User: What chemical problem does this site on a globin domain-containing protein from Leptolyngbya sp. 'hensonii' pose?

Target: MQAHLLESSLAQIESRREEFSARFYEHLFTLRPDVQPLFSKTNMAEQQRMLMSALYLIVRNCQKPTLFGPMLQGLGSRHIGYGTEGDCFPDMGRALVATFAEYLGDQWSADLETAWLTAFGEISRHMLAGVKQG

Starting binder: SELRRMLEQLLEEIREAKRESRRGRLSPLHRAFAEFRLIIYYIVYQESGDEEAGRLIEEIVDALDS

Co-folded model of the target and the binder:
């Protein structure tokens, strides 16, 4: 896993993390306009902070898949519909990549894109494994 | 805490959506929205050690399964 690429990406946007996380949701709503109204009651500042915390935890745990994997499999086994039609998780990855590309500019690369999409693919894969078991 | 408030809000939104639906089930869109938020909160929960947040997550999972 390209952990140093993920770490580098977050380090580059750290001083602008509030702006970055807000822009992420703008990209997400461009990809999925149908979900935007469902956030109308959400405290978006809190949601944005939760996103940033989750991104740092993904990077911290990307080299420890056994610890992160069993927890994600447990979550997936409880969500029978996860990974079916209507799943927003792949669009989350696409929105994240678009936001990083915007903020990193010339520092953005195919390697960074692959690293982030691979990390999100691993999360989805662990959750789908849990769904098949339950 | 912030995590608890967001979990409580998500649970209430799920329960409200189920009350507004026929047969008490979430539409595919509402389910997708709830799952997206739950994934984010669950990742954060893993670092929190907050037993009440864990209990709220279990309630949300139960609400999604029905």
């Amino acid at each position: 896993m390209q952990a140093h690429l993920l770490e580098s990406s977050l380090a580059q946007i750290e001083s602008r993390r509030e702006e970055f996380s807000a822009r992420f949701y703008e990209h997400l709503f461009t990809l999925r306009p149908d979900v935007q109204p469902l956030f109308s009651k959400t405290n978006m500042a809190e949601q944005q902070r939760m996103l940033m915390s989750a991104l740092y935890l993904i990077v911290r745990n990307c080299q420890k898949p056994t610890l992160f994997g069993p927890m994600l499999q447990g979550l997936g086994s409880r969500h029978i519909g996860y990974g079916t039609e209507g799943d927003c998780f792949p669009d989350m990855g696409r929105a994240l990549v678009a936001t990083f590309a915007e903020y990193l500019g010339d520092q953005w690369s195919a390697d960074l894109e692959t690293a982030w999409l691979t990390a999100f693919g691993e999360i989805s894969r662990h959750m789908l494994a849990g769904v098949k078991q339950g | 805490s912030e995590l608890r408030r967001m979990l409580e809000q998500l649970l209430e939104e799920i329960r409200e959506a189920k009350r507004e639906s026929r047969r008490g089930r979430l539409s595919p869109l509402h389910r997708a929205f709830a799952e997206f938020r739950l994934i984010i909160y669950y990742i954060v929960y893993q670092e929190s050690g907050d037993e009440e947040a864990g209990r709220l997550i279990e309630e949300i999972v139960d609400a999604l399964d029905s």

Advisor: The site is largely hydrophobic, with charged and polar groups around it, so a binder must cover greasy surface without stranding charges away from water. All structures and binding outcomes here are computed, not measured.

User: The starting binder is the first parent. Its L3 touches target M50, and its F36 sits among target F24, Y25, L28, F39 and M92. What does L3W+F36Y do?

Advisor: The model rates this candidate less likely to bind, so the parent stays. No reliable pose emerges; burying tyrosine's hydroxyl or fitting tryptophan's bulk may be costly.

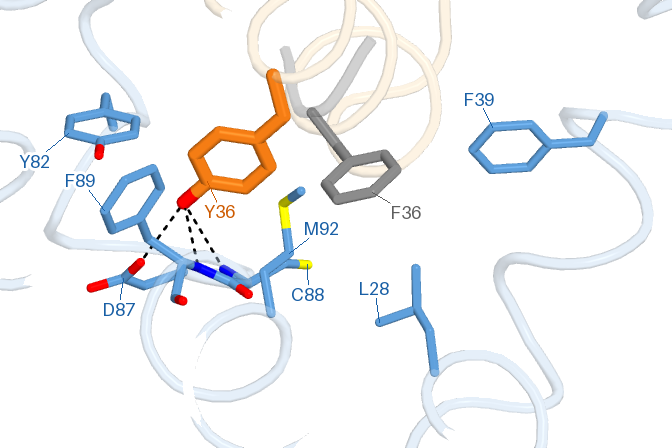
F36Y near target L28, F39 and M92, with the old side chain gray, the new one orange and target residues blue. The close-ups each come from a single predicted structure, whose polar contacts are dashed; the discussion ignores those that don't recur across predictions.

User: And I39F+Y42E? Binder I39 contacts target Y82, F89 and M127; binder Y42 lies against target M71 and L75, hydrogen-bonding to the former's backbone.

Advisor: Binding is predicted to be more likely, and this becomes the parent. Binder F39 reaches target L75, F89, M92, I123 and M127, while binder E42 forms a salt bridge with target R78 and a hydrogen bond with target H79. Fuller packing and charge pairing could both contribute.

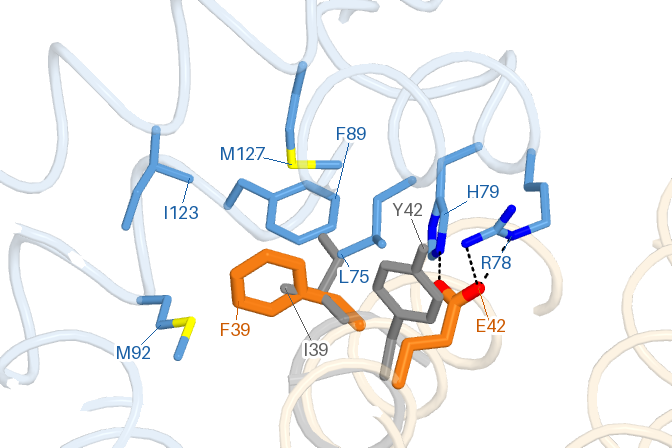
I39F+Y42E with target R78, H79, F89 and M92.

User: Binder L29 touches target D34 and L38, and binder L38 touches target H79. What about L29W+L38F?

Advisor: By the model, it is less likely to bind. The tryptophan keeps only target D34, and the phenylalanine has no stable partner, suggesting these rings fit poorly.

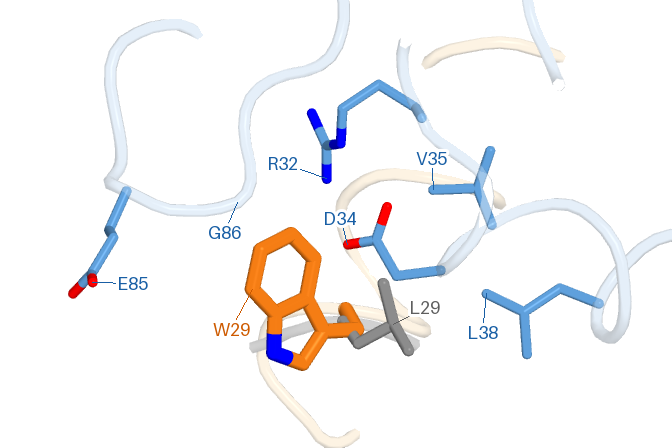
L29W beside target D34, V35 and L38.

User: I40Q+Y41S? Binder I40 rests on target M50 and L51; binder Y41 covers target Q47 and M50 and hydrogen-bonds to the glutamine.

Advisor: The predicted chance of binding falls. Binder Q40 takes over the bond to target Q47, but the serine loses touch. One polar contact probably cannot replace the lost packing.

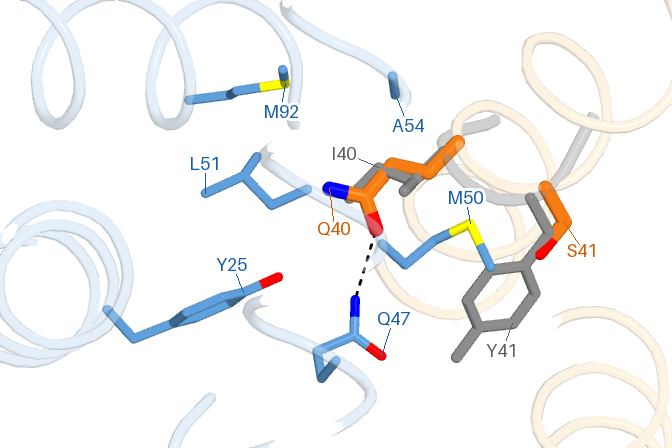
I40Q+Y41S near target Q47, M50 and L51.

User: Binder H30 meets target L38, and binder A32 grazes target G86, D87 and C88. How does H30R+A32M fare?

Advisor: It comes out less likely to bind in the model. The arginine keeps target L38 and the methionine presses against that loop stretch, so the contacts don't explain the decline.

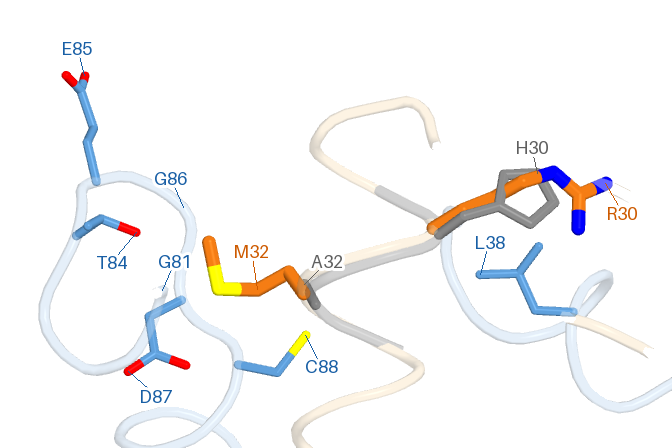
H30R+A32M with target L38, G86, D87 and C88.

User: What of E35Q+Y41L? Binder E35 touches target H79 and bonds to target G81's backbone, while binder Y41 holds target Q47 and M50.

Advisor: Modelled binding becomes less likely. The glutamine bonds to target I80's backbone instead, and the leucine retains only target M50. Losing the tyrosine's hydrogen bond may matter.

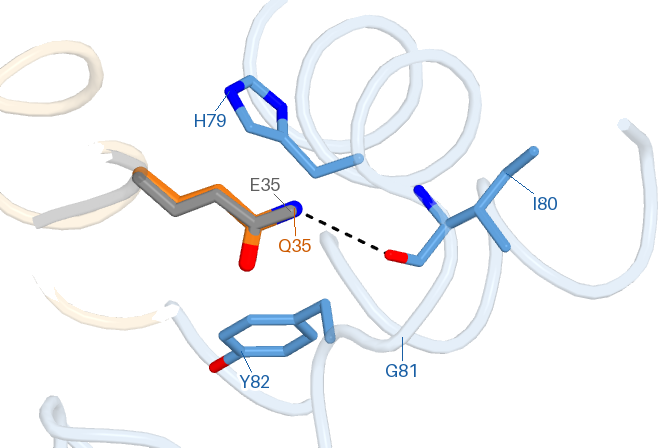
E35Q beside target H79, I80 and G81.

User: R31L+L38M? Binder R31 brushes target I80, and binder L38 leans on target H79.

Advisor: The model makes this less likely to bind. Binder L31 finds target Y82, but the methionine makes no lasting contact. As with phenylalanine, giving up target H79 may be the cost.

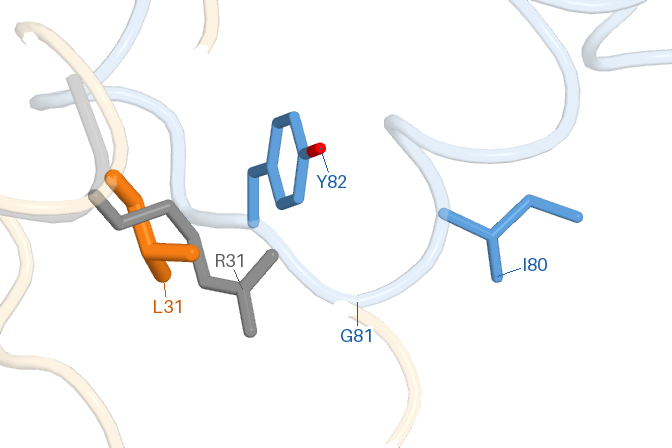
R31L near target I80 and Y82.

User: Binder F39 fills the pocket of target L75, F89, M92, I123 and M127, and binder I40 covers target M50 and L51. What happens with F39L+I40T?

Advisor: Binding is less likely, the model says. The leucine misses target M92 and I123, and the threonine misses target L51, probably leaving hydrophobic space unfilled.

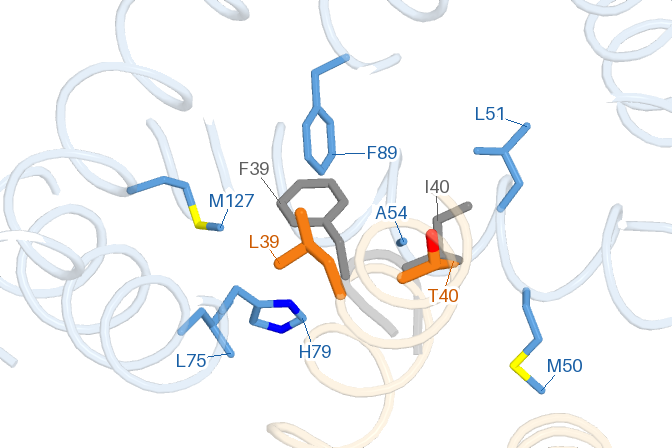
F39L+I40T among target M50, L51, F89 and M127.

User: And L3S+R5H? Binder L3 contacts target M50; binder R5 forms a salt bridge with target E46.

Advisor: This candidate is predicted to be less likely to bind. The serine hardly reaches target M50, and the histidine offers target E46 only a hydrogen bond, plausibly loosening the first helix's hold.

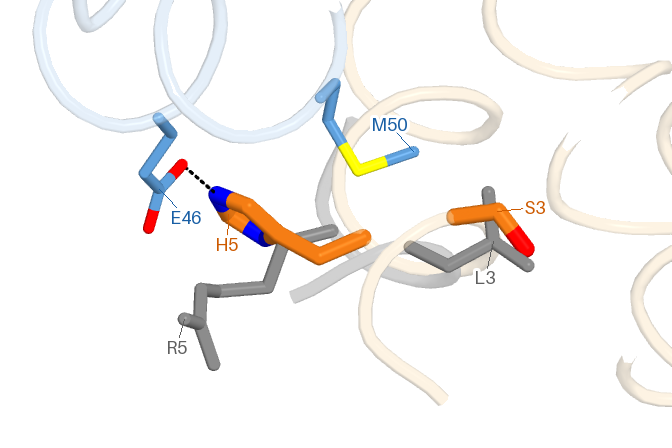
L3S+R5H beside target E46 and M50.

User: F39I+V44K changes the pocket phenylalanine and the valine lying on target M50, S53 and A54. What follows?

Advisor: The modelled likelihood of binding drops sharply. The isoleucine loses target M92 and I123, and the lysine keeps only target M50. An underfilled pocket and a charge on a largely nonpolar patch may add up.

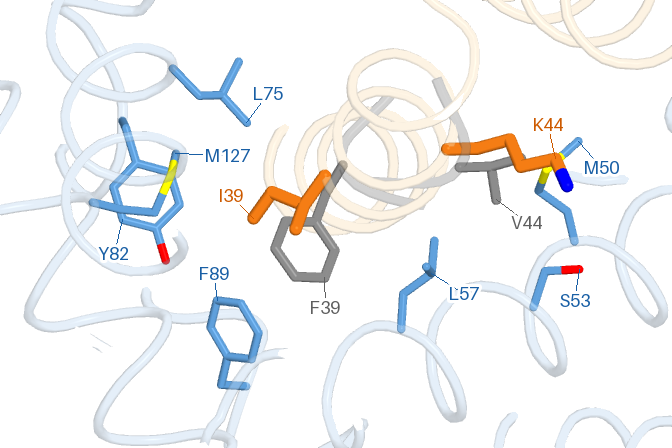
F39I+V44K with target M50, S53, F89 and M127.

User: L29I+E47L? Binder L29 meets target D34 and L38; binder E47 touches target L57 and pairs with target R60.

Advisor: It is about as likely to bind, by the model, and the parent stays. The isoleucine trades target L38 for V35, while binder L47 loses the salt bridge and only grazes target L57. That bridge may be dispensable, or the mutations may offset each other.

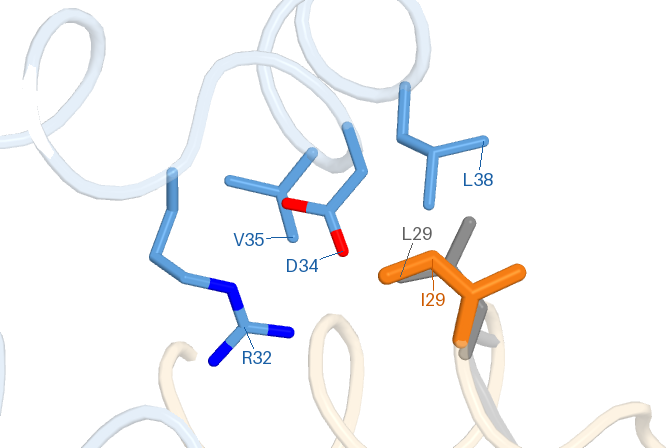
L29I near target D34, V35 and L38.

User: Binder E42 engages target L75, R78 and H79, and binder I43 nestles against target A54, L57, I58 and L75. What about E42S+I43Q?

Advisor: The model finds it much less likely to bind. The pose shifts, the salt bridge disappears, and the glutamine keeps only target A54 and I58. Burying an amide there probably compounds the lost charge pair.

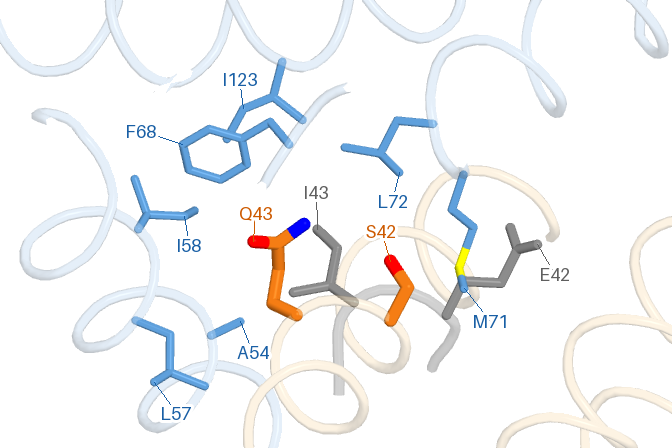
E42S+I43Q with target A54, L57, I58 and L72.

User: What does F39Q+I40W do to the pocket phenylalanine and the isoleucine on target M50 and L51?

Advisor: Predicted binding becomes far less likely. With no dependable pose, I can only infer that polarity in the pocket, crowding beside it, or both are unwelcome.

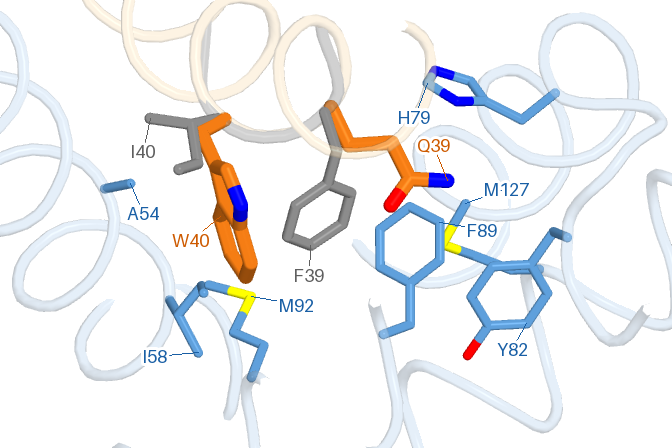
F39Q+I40W laid onto the parent's pose, near target A54, F89 and M92.

User: L29V+D65N? Binder L29 touches target D34 and L38, and binder D65, on the third helix, skims target I80.

Advisor: This one is more likely to bind, by the model, and becomes the parent. The valine contacts target D34 and V35, and the asparagine settles against target I80. A neutral amide may suit that nonpolar neighbor better, though neither mutation is tested alone.

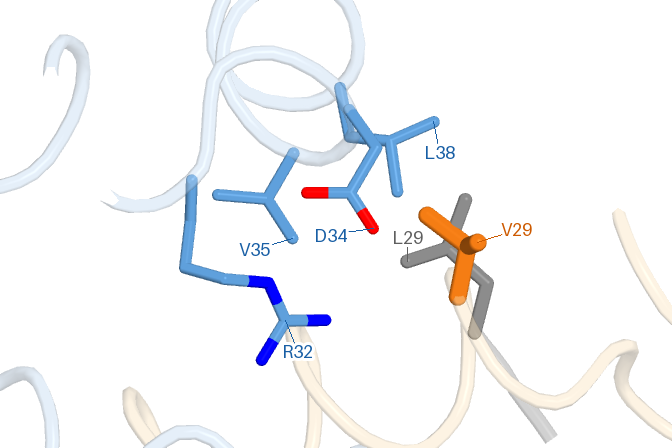
L29V beside target D34, V35 and L38.

User: Binder Q9 has no consistent partner, while binder F39 still fills its pocket. How about Q9D+F39L?

Advisor: Binding is far less likely in the model. The leucine again misses target M92 and I123, and the aspartate sits near target E46, probably adding repulsion to poorer packing.

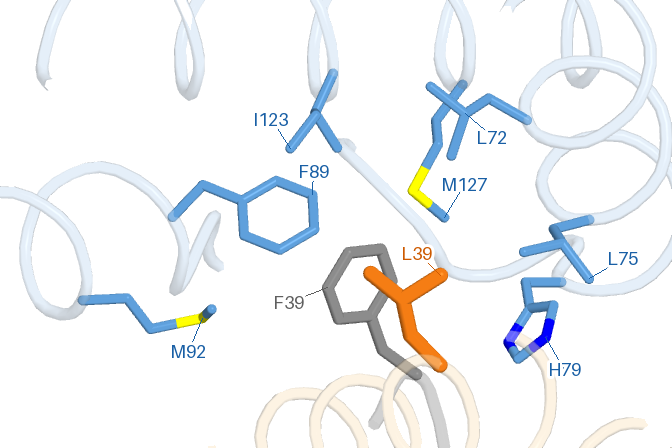
F39L among target F89, M92, I123 and M127.

User: R5M+E35Q? Binder R5 pairs with target E46, and binder E35 now hydrogen-bonds to target H79.

Advisor: The model judges it less likely to bind. The methionine scarcely touches target E46 and the glutamine has no steady contact. Both replacements of this arginine forfeit its salt bridge, a plausible cause.

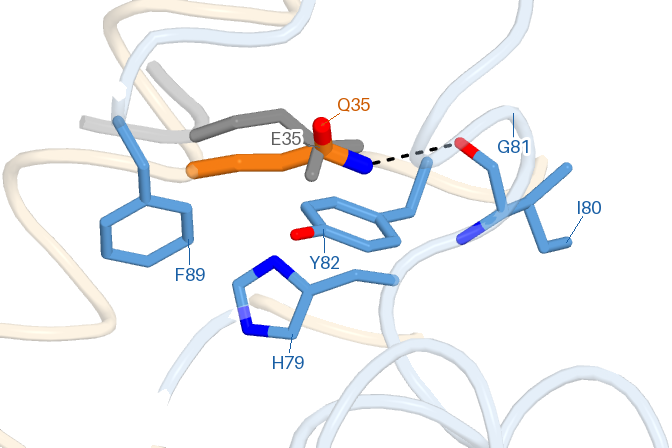
E35Q near target H79, I80 and Y82.

User: Binder A32 lightly touches target R32 and G86 through C88; binder E42 holds target L75, R78 and H79. What of A32S+E42Y?

Advisor: The computed chance of binding falls steeply. The serine hydrogen-bonds to target D87 and C88, but the tyrosine turns toward target G69, M71 and L72. As with serine at binder position 42, losing the pairing with target R78 probably hurts.

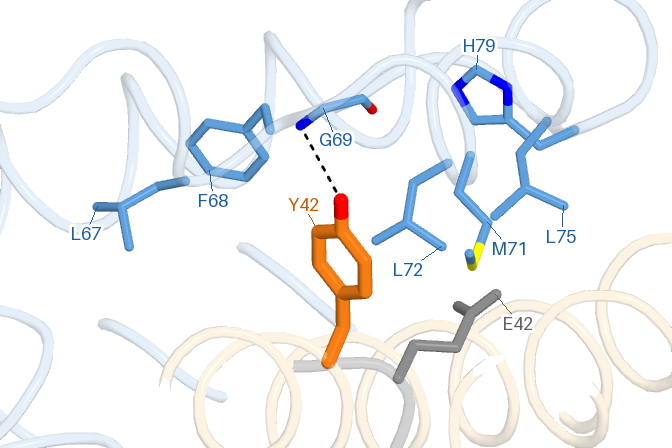
E42Y with target G69, M71 and L72.

User: And F33M+E35N? Binder F33 lies on target L38 and F39, and binder E35 bonds to target H79.

Advisor: By the model, binding is more likely, making this the parent. The methionine adds target V35, and binder F39 gains target I58. The asparagine only brushes the target loop around H79, and binder E42 also loses its bond to that histidine. Better hydrophobic fit may outweigh those losses.

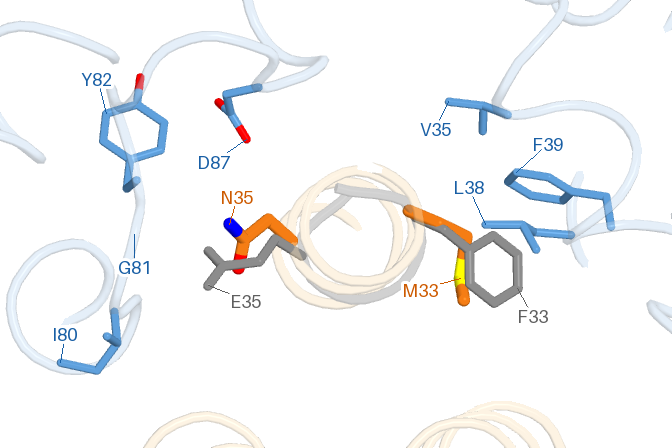
F33M+E35N with target V35, L38, F39 and Y82.

User: Which design is best overall, and what does this target want?

Advisor: The best carries L29V+F33M+E35N+I39F+Y42E+D65N and is predicted to be far more likely to bind than the start.

Final binder: SELRRMLEQLLEEIREAKRESRRGRLSPVHRAMANFRLFIYEIVYQESGDEEAGRLIEEIVDALNS

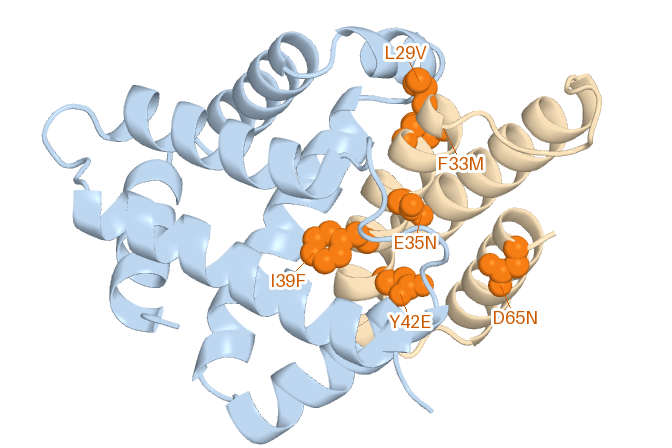
The final complex, with the target pale blue, the binder pale orange and side chains changed from the start as orange spheres.

Because the mutations come in pairs, individual preferences remain inferences. The predictions favor a hydrophobic second helix in the binder: phenylalanine at 36 and 39, branched aliphatic residues at 40, 43 and 44, leucine at 38, methionine at 33 and a compact side chain at 29. Around that core, they favor binder E42 facing target R78, binder R5 facing target E46, binder Y41 bonding to target Q47, and asparagine at binder 35 and 65. They disfavor shrinking binder F39, putting polar or charged groups in the core, adding large rings at binder 29 or 38, and placing another acid near target E46.